# Nanobody mutations against a dCMP deaminase family protein

Target, a dCMP deaminase family protein: MSEKWDRRFLALAEHIAQWSKDPSTKTGAVIVDHNNRVVSVGYNGFPRGVEDTVERLENREVKYKIIVHCERNALLFAHASVEGCRLYTWPFMSCATCAAMVIQAGITEVVAPFSDNPRWIADFDLAKKLFFEARVRVRLLS

Starting nanobody, numbered sequentially along the chain: DVQLQESGGGLVQAGGSLRLSCAASGSISRFNVMGWWRQAPGKEREFVARIFNDGTIKLADSVKGRFTISIDSAENTLALQMNRLKPEDTAVYYCFADGLLTYWGQGTQVTVSS

The predicted pose of the binder on its target:
């Protein structure tokens, strides 16, 4: 039963990710409450009102400094408290920096596809350690 | 703490077979996914195969039809059956498990001679 909802919300996160203008990595986030109602969504992008120039999007140093991750946007744009909510992210789990924010927001469970990208395993591992210490459940799906 | 120990590596002629095993300290039922990666000299570590606790299996395209991944719950081990080995399969093979954290074994050398 909950696996069906997990697949539905991951598919929604994937759809939201496609709204990103990032040419290399498109990410999406969906926050839901315990009744499976969507509280917020987010995708990675530059801040509202900041121009999405090709130069900025293709300059990795500039892009990484100013792009707002999907989790952060979902948290910032929530119209209601996210305390006790579940967070779905696509195509992979939160990095450690986002994990810290997700914890502080009161999210209690995170769900994402399992990632096989070796570049990010160390960062994901740190994120999992933070989630474990904060008693946030982590579920990585096939 | 989790420890993974690979075994079964060695030297084999092209066309031959090897079976790798990965033993875990404690029950492997606590892992969401287990798998194998490999690293050839001068190359980045690459995905080989993984199996999820729901039974879902994924194989790298380069090994489909030749390699089989399985879990032996009675032995508490992960296995990789490698058939029709090629020289390009030569690498250090690492067992991988994802549960509370990501855990890696020390690696076992597989060498396929022509």
């Amino acid at each position: 039963m909950s696996e069906k909802w997990d697949r539905r919300f991951l598919a929604l996160a994937e759809h939201i990710a496609q709204w990103s203008k990032d040419p290399s990595t498109k990410t999406g986030a969906v926050i839901v409450d315990h009744n499976n109602r969507v509280v917020s969504v987010g995708y990675n992008g530059f801040p509202r009102g900041v121009e999405d120039t090709v130069e900025r999007l293709e300059n990795r140093e500039v892009k990484y400094k100013i792009i707002v991750h999907c989790e952060r946007n979902a948290l910032l744009f929530a119209h209601a408290s996210v305390e006790g909510c579940r967070l779905y992210t696509w195509p992979f789990m939160s990095c450690a920096t986002c994990a810290a924010m997700v914890i502080q927001a009161g999210i209690t469970e995170v769900v994402a596809p399992f990632s096989d990208n070796p570049r990010w395993i160390a960062d994901f591992d740190l994120a999992k350690k933070l989630f474990f210490e904060a008693r946030v459940r982590v579920r990585l799906l096939s | 703490d989790v420890q993974l120990q690979e075994s079964g590596g060695g030297l084999v002629q092209a066309g031959g077979s090897l079976r790798l095993s990965c033993a875990a300290s404690g029950s492997i039922s606590r892992f969401n996914v287990m798998g194998w990666w490999r690293q050839a000299p001068g190359k980045e570590r690459e995905f080989v195969a993984r199996i999820f606790n729901d039974g879902t299996i994924k194989l790298a395209d380069s090994v489909k039809g030749r390699f089989t991944i399985s879990i032996d719950s009675a032995e508490n081990t992960l296995a990789l059956q490698m058939n029709r080995l090629k020289p390009e399969d030569t690498a250090v093979y690492y067992c991988f498990a994802d549960g509370l954290l990501t855990y890696w074994g020390q690696g076992t050398q597989v060498t396929v001679s022509s």

All structures and binding effects described here are computed predictions, not measurements.

## The target's Phe114 loop and Leu140 strand

Step 1 pairs Arg50→Phe in CDR2 with Asp98→Gly in CDR3, and the variant underperforms the starting design in silico by a wide margin. Both original side chains lie against the target's Phe114, with Arg50 forming a salt bridge to target Asp116 and Asp98 another to target Lys128. Neither replacement carries a charge, which may explain why no reliable binding mode emerges, although their effects cannot be separated.

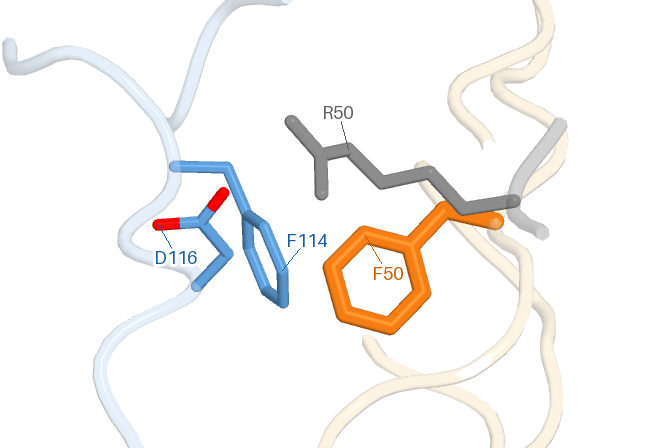
Arg50→Phe near target Phe114 and Asp116, with the old side chain in gray, the new one in orange and target residues in blue. The close-ups each come from a single predicted structure, whose polar contacts are dashed; the description keeps to bonds found in a majority of the models.

Step 2, Asn32→Leu in CDR1, also falls far behind in silico. Asn32 hydrogen-bonds to the backbone of Leu140 in a target strand. Leucine is similar in size but has no polar group to offer, and the complex becomes uncertain, suggesting that this bond helps position the nanobody.

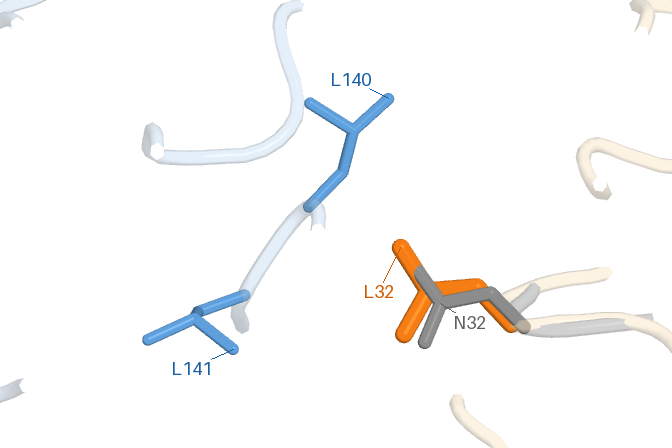
Asn32→Leu near target Leu140 and Leu141, with the variant overlaid on the earlier design's pose.

In step 3, Arg50→Tyr with Asp98→Gly underperforms heavily in silico. Tyrosine can donate a hydrogen bond but lacks arginine's charge for target Asp116, and the placement is again unreliable. Since this variant shares Gly98 with step 1, the change at position 50 cannot be singled out.

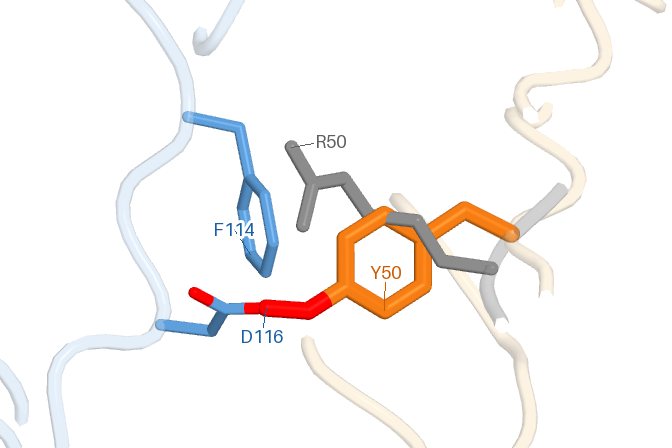
Arg50→Tyr beside target Phe114 and Asp116.

Step 4 combines Asp98→Leu and Thr102→Asn in CDR3, with a steep drop in computed performance. Thr102 originally touches Ile121 and hydrogen-bonds to Asp125 and Lys128, all in a target helix. Leucine cannot take over Asp98's salt bridge, and asparagine presents its polar groups differently from threonine. Either could unsettle the loop, and no dependable complex is predicted.

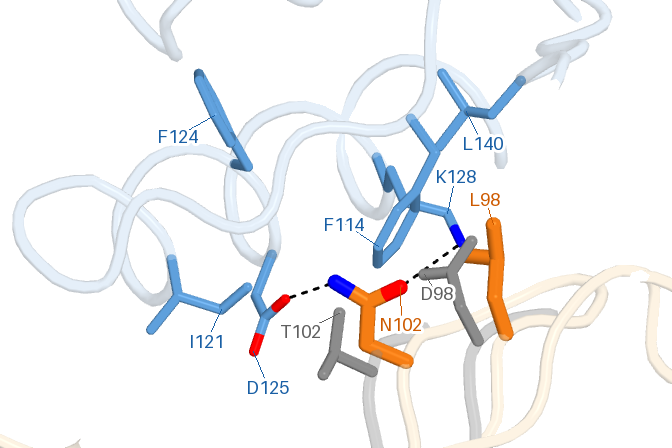
Asp98→Leu and Thr102→Asn among target Phe114, Ile121, Phe124, Asp125, Lys128 and Leu140.

## Around the target's Ser142, Phe132 and Phe114

Step 5, Asp54→Arg in CDR2, matches the best design so far in silico, which is still the starting sequence. A hydrogen bond to the target's Ser142 gives way to a salt bridge with its Glu3. The exchange appears roughly even, so this position seems to accept either charge.

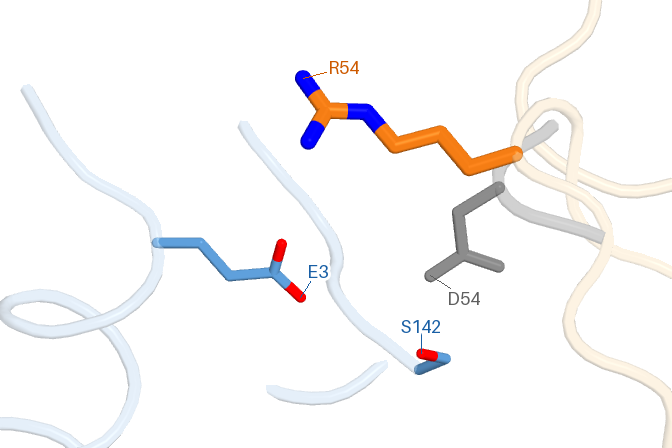
Asp54→Arg with target Glu3 and Ser142.

With Leu100→Met in CDR3, step 6 makes little computed difference. Methionine, also hydrophobic, rests against target Phe132 as leucine does. Elsewhere, binder Thr102 loses its hydrogen bond to target Lys128, and binder Asp98 sits near the like-charged target Asp125, at no evident net cost.

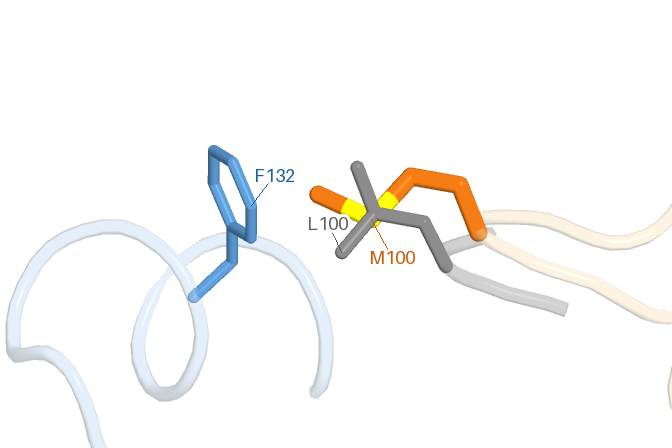
Leu100→Met next to target Phe132.

Step 7 introduces Val33→Pro in CDR1 and Phe96→Trp in CDR3, and it underperforms in silico. Both positions still touch target Phe114. Binder Trp37 gains contact with target Ile121, binder Lys58 pairs with target Asp116, and the binder's Gly99 backbone bonds to target Lys128. However, the hydrogen bonds from binder Asn32 to target Leu140 and from binder Thr102 to target Lys128 disappear. A rigid proline or a larger ring may displace Asn32, whose bond already looked important in step 2.

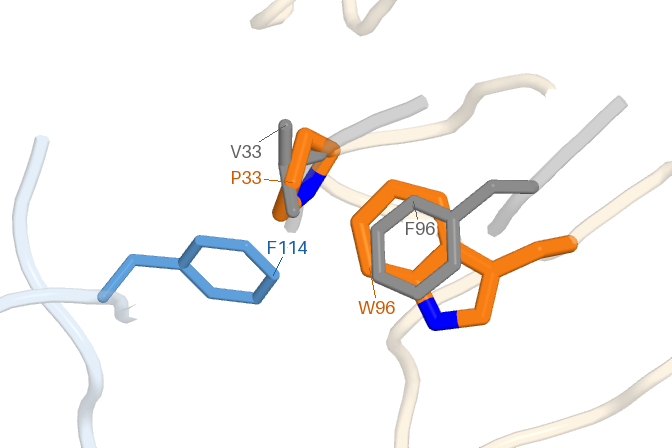
Val33→Pro and Phe96→Trp around target Phe114.

For step 8, Leu100→Pro and Leu101→Val leave in silico performance about level. Proline gives up target Phe132 and only grazes Lys128. Valine keeps the target's Asp125 and Lys129 but no longer reaches Lys128, which also loses its bond to binder Thr102. The contacts do not explain why these losses cost so little.

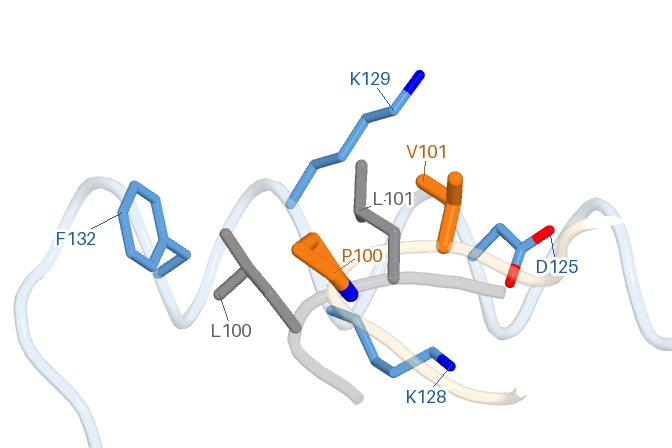
Leu100→Pro and Leu101→Val facing target Asp125, Lys128, Lys129 and Phe132.

Step 9, Phe96→Val with Leu100→Trp, trails the best design so far in silico. Valine loses the contact that Phe96 makes with target Phe114. Tryptophan keeps target Phe132 and adds Lys129, while the bond between binder Thr102 and target Lys128 is lost again. The missing aromatic contact is a plausible cause, but the bulk at position 100 could also contribute.

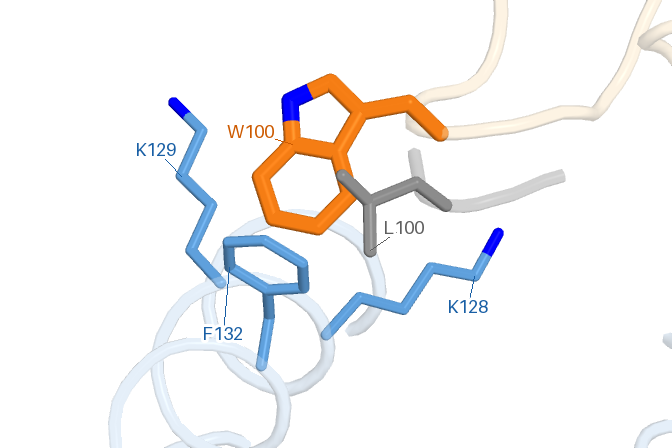
Leu100→Trp alongside target Lys128, Lys129 and Phe132.

In step 10, Val33→Thr and Phe52→Asp together underperform sharply in silico. Val33 and the CDR2 residue Phe52 both flank target Phe114, and Phe52 also touches target Ser142. The variant cannot be placed with confidence, perhaps because a hydroxyl and a charge are poor neighbours for an aromatic ring that had nonpolar cover.

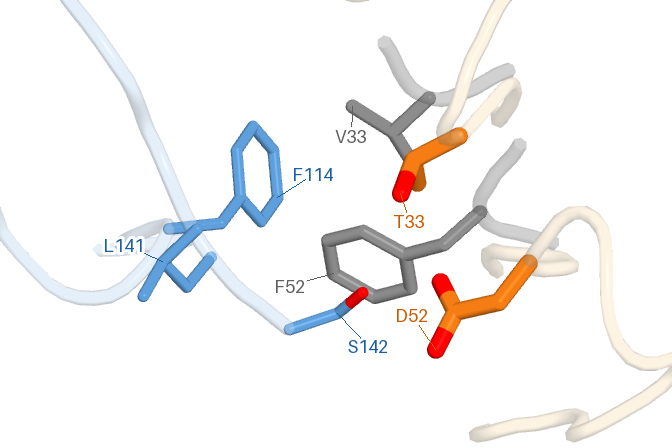
Val33→Thr and Phe52→Asp near target Phe114, Leu141 and Ser142.

## CDR contacts with the target's Lys128, Phe114 and chain end

Step 11 brings Thr56→Val in CDR2 and Asp98→Asn, and it performs on a par with the best design so far in silico. Valine keeps threonine's contact with target Ser142. Asn98 still touches target Phe114 and replaces the salt bridge to Lys128 with a hydrogen bond. That lysine also trades binder Thr102 for the Gly99 backbone, and binder Trp37 reaches target Asn117. Position 98 may therefore need a polar partner for the lysine more than a full charge.

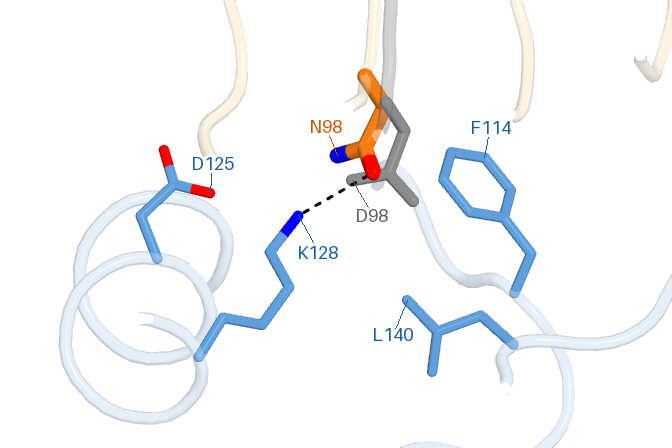
Asp98→Asn among target Phe114, Asp125, Lys128 and Leu140.

Asp98→Pro, alone in step 12, underperforms severely in silico. Proline cannot reproduce aspartate's bond to target Lys128, and it also restricts the CDR3 backbone. No convincing complex remains, as with the glycine and leucine variants, which fits a need for a polar side chain here.

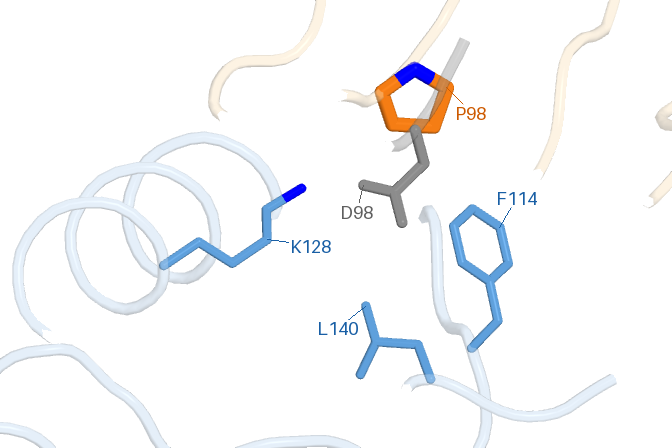
Asp98→Pro near target Phe114, Lys128 and Leu140.

Step 13 joins Asn32→Ile with Phe96→Trp and lands far below the best design so far in silico. Isoleucine cannot hydrogen-bond to the target's Leu140 backbone, and tryptophan adds bulk beside target Phe114. The binding mode is unresolved. Step 2 suggests that losing Asn32 could be enough, though the tryptophan may add to the damage.

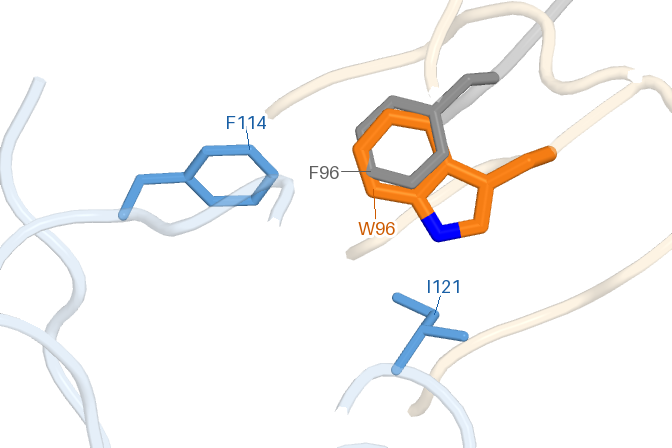
Phe96→Trp with target Phe114 and Ile121.

Thr56→His in step 14 is essentially neutral in silico. Histidine lies against Ser142, the target's last residue, as threonine does. There appears to be room for a ring here, but no benefit from it.

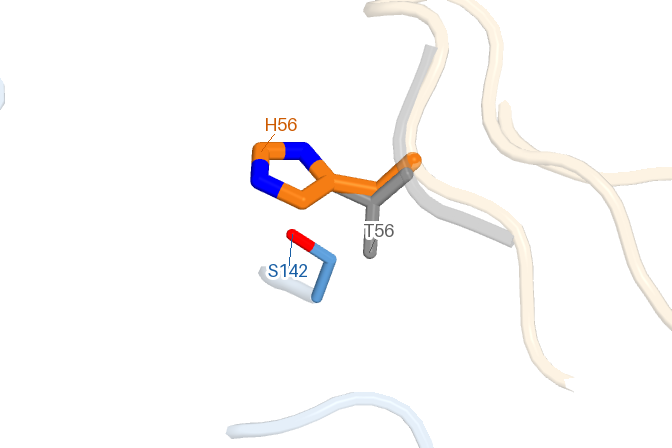
Thr56→His beside target Ser142.

Step 15 combines Arg30→Asp in CDR1 with Leu100→Ile, outperforms the starting design in silico and becomes the best design so far. Position 30 has no persistent target contact before or after, and isoleucine keeps leucine's contact with target Phe132. Binder Phe52 now reaches target Leu141, and target Lys128 bonds to the binder's Gly99 backbone instead of Thr102. A slightly better seating or the change in charge might help, but neither mutation can be credited alone.

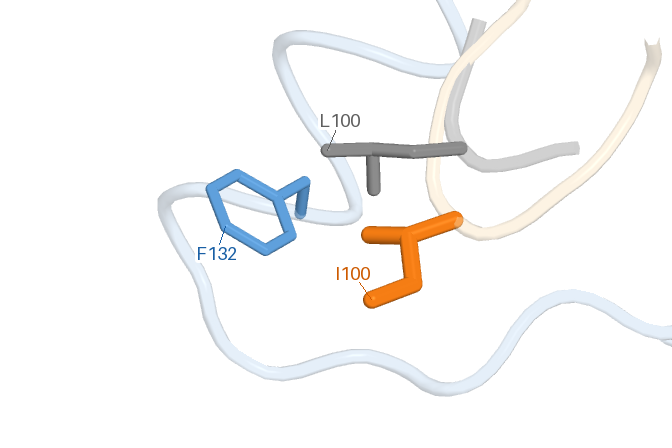
Leu100→Ile against target Phe132.

Built on that design, step 16 adds Thr56→Ser, which outperforms it in silico and is carried forward. Serine only brushes target Ser142, while binder Phe52 gains contact with target Leu140 and binder Asp98 loses contact with target Phe114. Removing a methyl group may let CDR2 settle closer to the strand, something the larger valine and histidine would not offer.

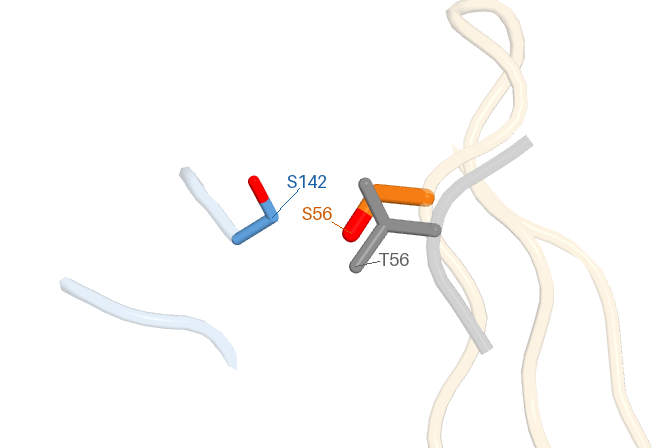
Thr56→Ser next to target Ser142.

In step 17, Val33→Ala and Asp54→Asn outperform the best design so far in silico, and both are kept. Alanine gives up steady contact with target Phe114. Position 54 now meets target Ser142 only lightly, whether as aspartate or asparagine. The binder's Leu101 backbone gains a hydrogen bond to target Lys128. The smaller side chain or the removed charge may let the loops adjust, but their contributions are not isolated.

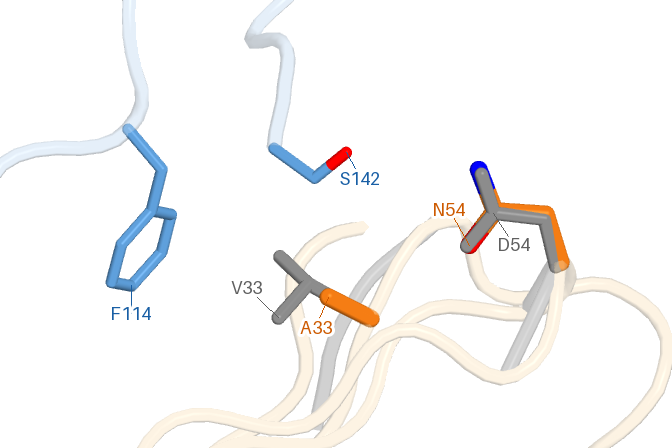
Val33→Ala and Asp54→Asn near target Phe114 and Ser142.

## The assembled interface

The best design overall carries Arg30→Asp, Val33→Ala, Asp54→Asn, Thr56→Ser and Leu100→Ile. It far outperforms the starting nanobody in silico, and its interface is predicted with confidence.

Final sequence: DVQLQESGGGLVQAGGSLRLSCAASGSISDFNAMGWWRQAPGKEREFVARIFNNGSIKLADSVKGRFTISIDSAENTLALQMNRLKPEDTAVYYCFADGILTYWGQGTQVTVSS

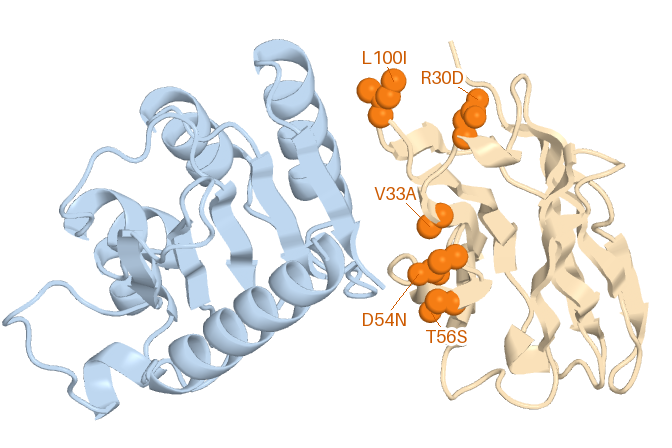
The final complex, with the target in pale blue, the binder in pale orange and the side chains that differ from the start as orange spheres.

## What this target wants from a binder

The predictions favor nonpolar cover for target Phe114, supplied by the rings of binder Phe52 and Phe96 and the long side chain of Arg50. Phe52 also extends over target Leu140, Leu141 and Ser142. Beside this patch, they favor asparagine at binder position 32 to bond with the target's Leu140 backbone.

Along the helix, they favor polar partners for target Lys128: aspartate at binder position 98, with asparagine apparently tolerated, and the backbones of Gly99 and Leu101. Hydrophobic Ile100 and Leu101 suit target Phe132, though this edge accepts some variation. The binder's framework contributes too, with Trp37, Arg45 and Trp104 meeting target Ile121, and Trp104 bonding to Asp125. Target Asp116 lies against binder Trp37 and Phe47, and its positive partner in the final model is Lys58 rather than Arg50.

At the margins, the predictions favor a small serine at binder position 56, accept alanine at 33 and allow varied polar residues at 54. They disfavor aliphatic replacements for Asn32 and the loss of a polar side chain at 98. Aromatics at 50, aspartate at 52, asparagine at 102 and valine or tryptophan at 96 also look best avoided, although each was tested only alongside another mutation.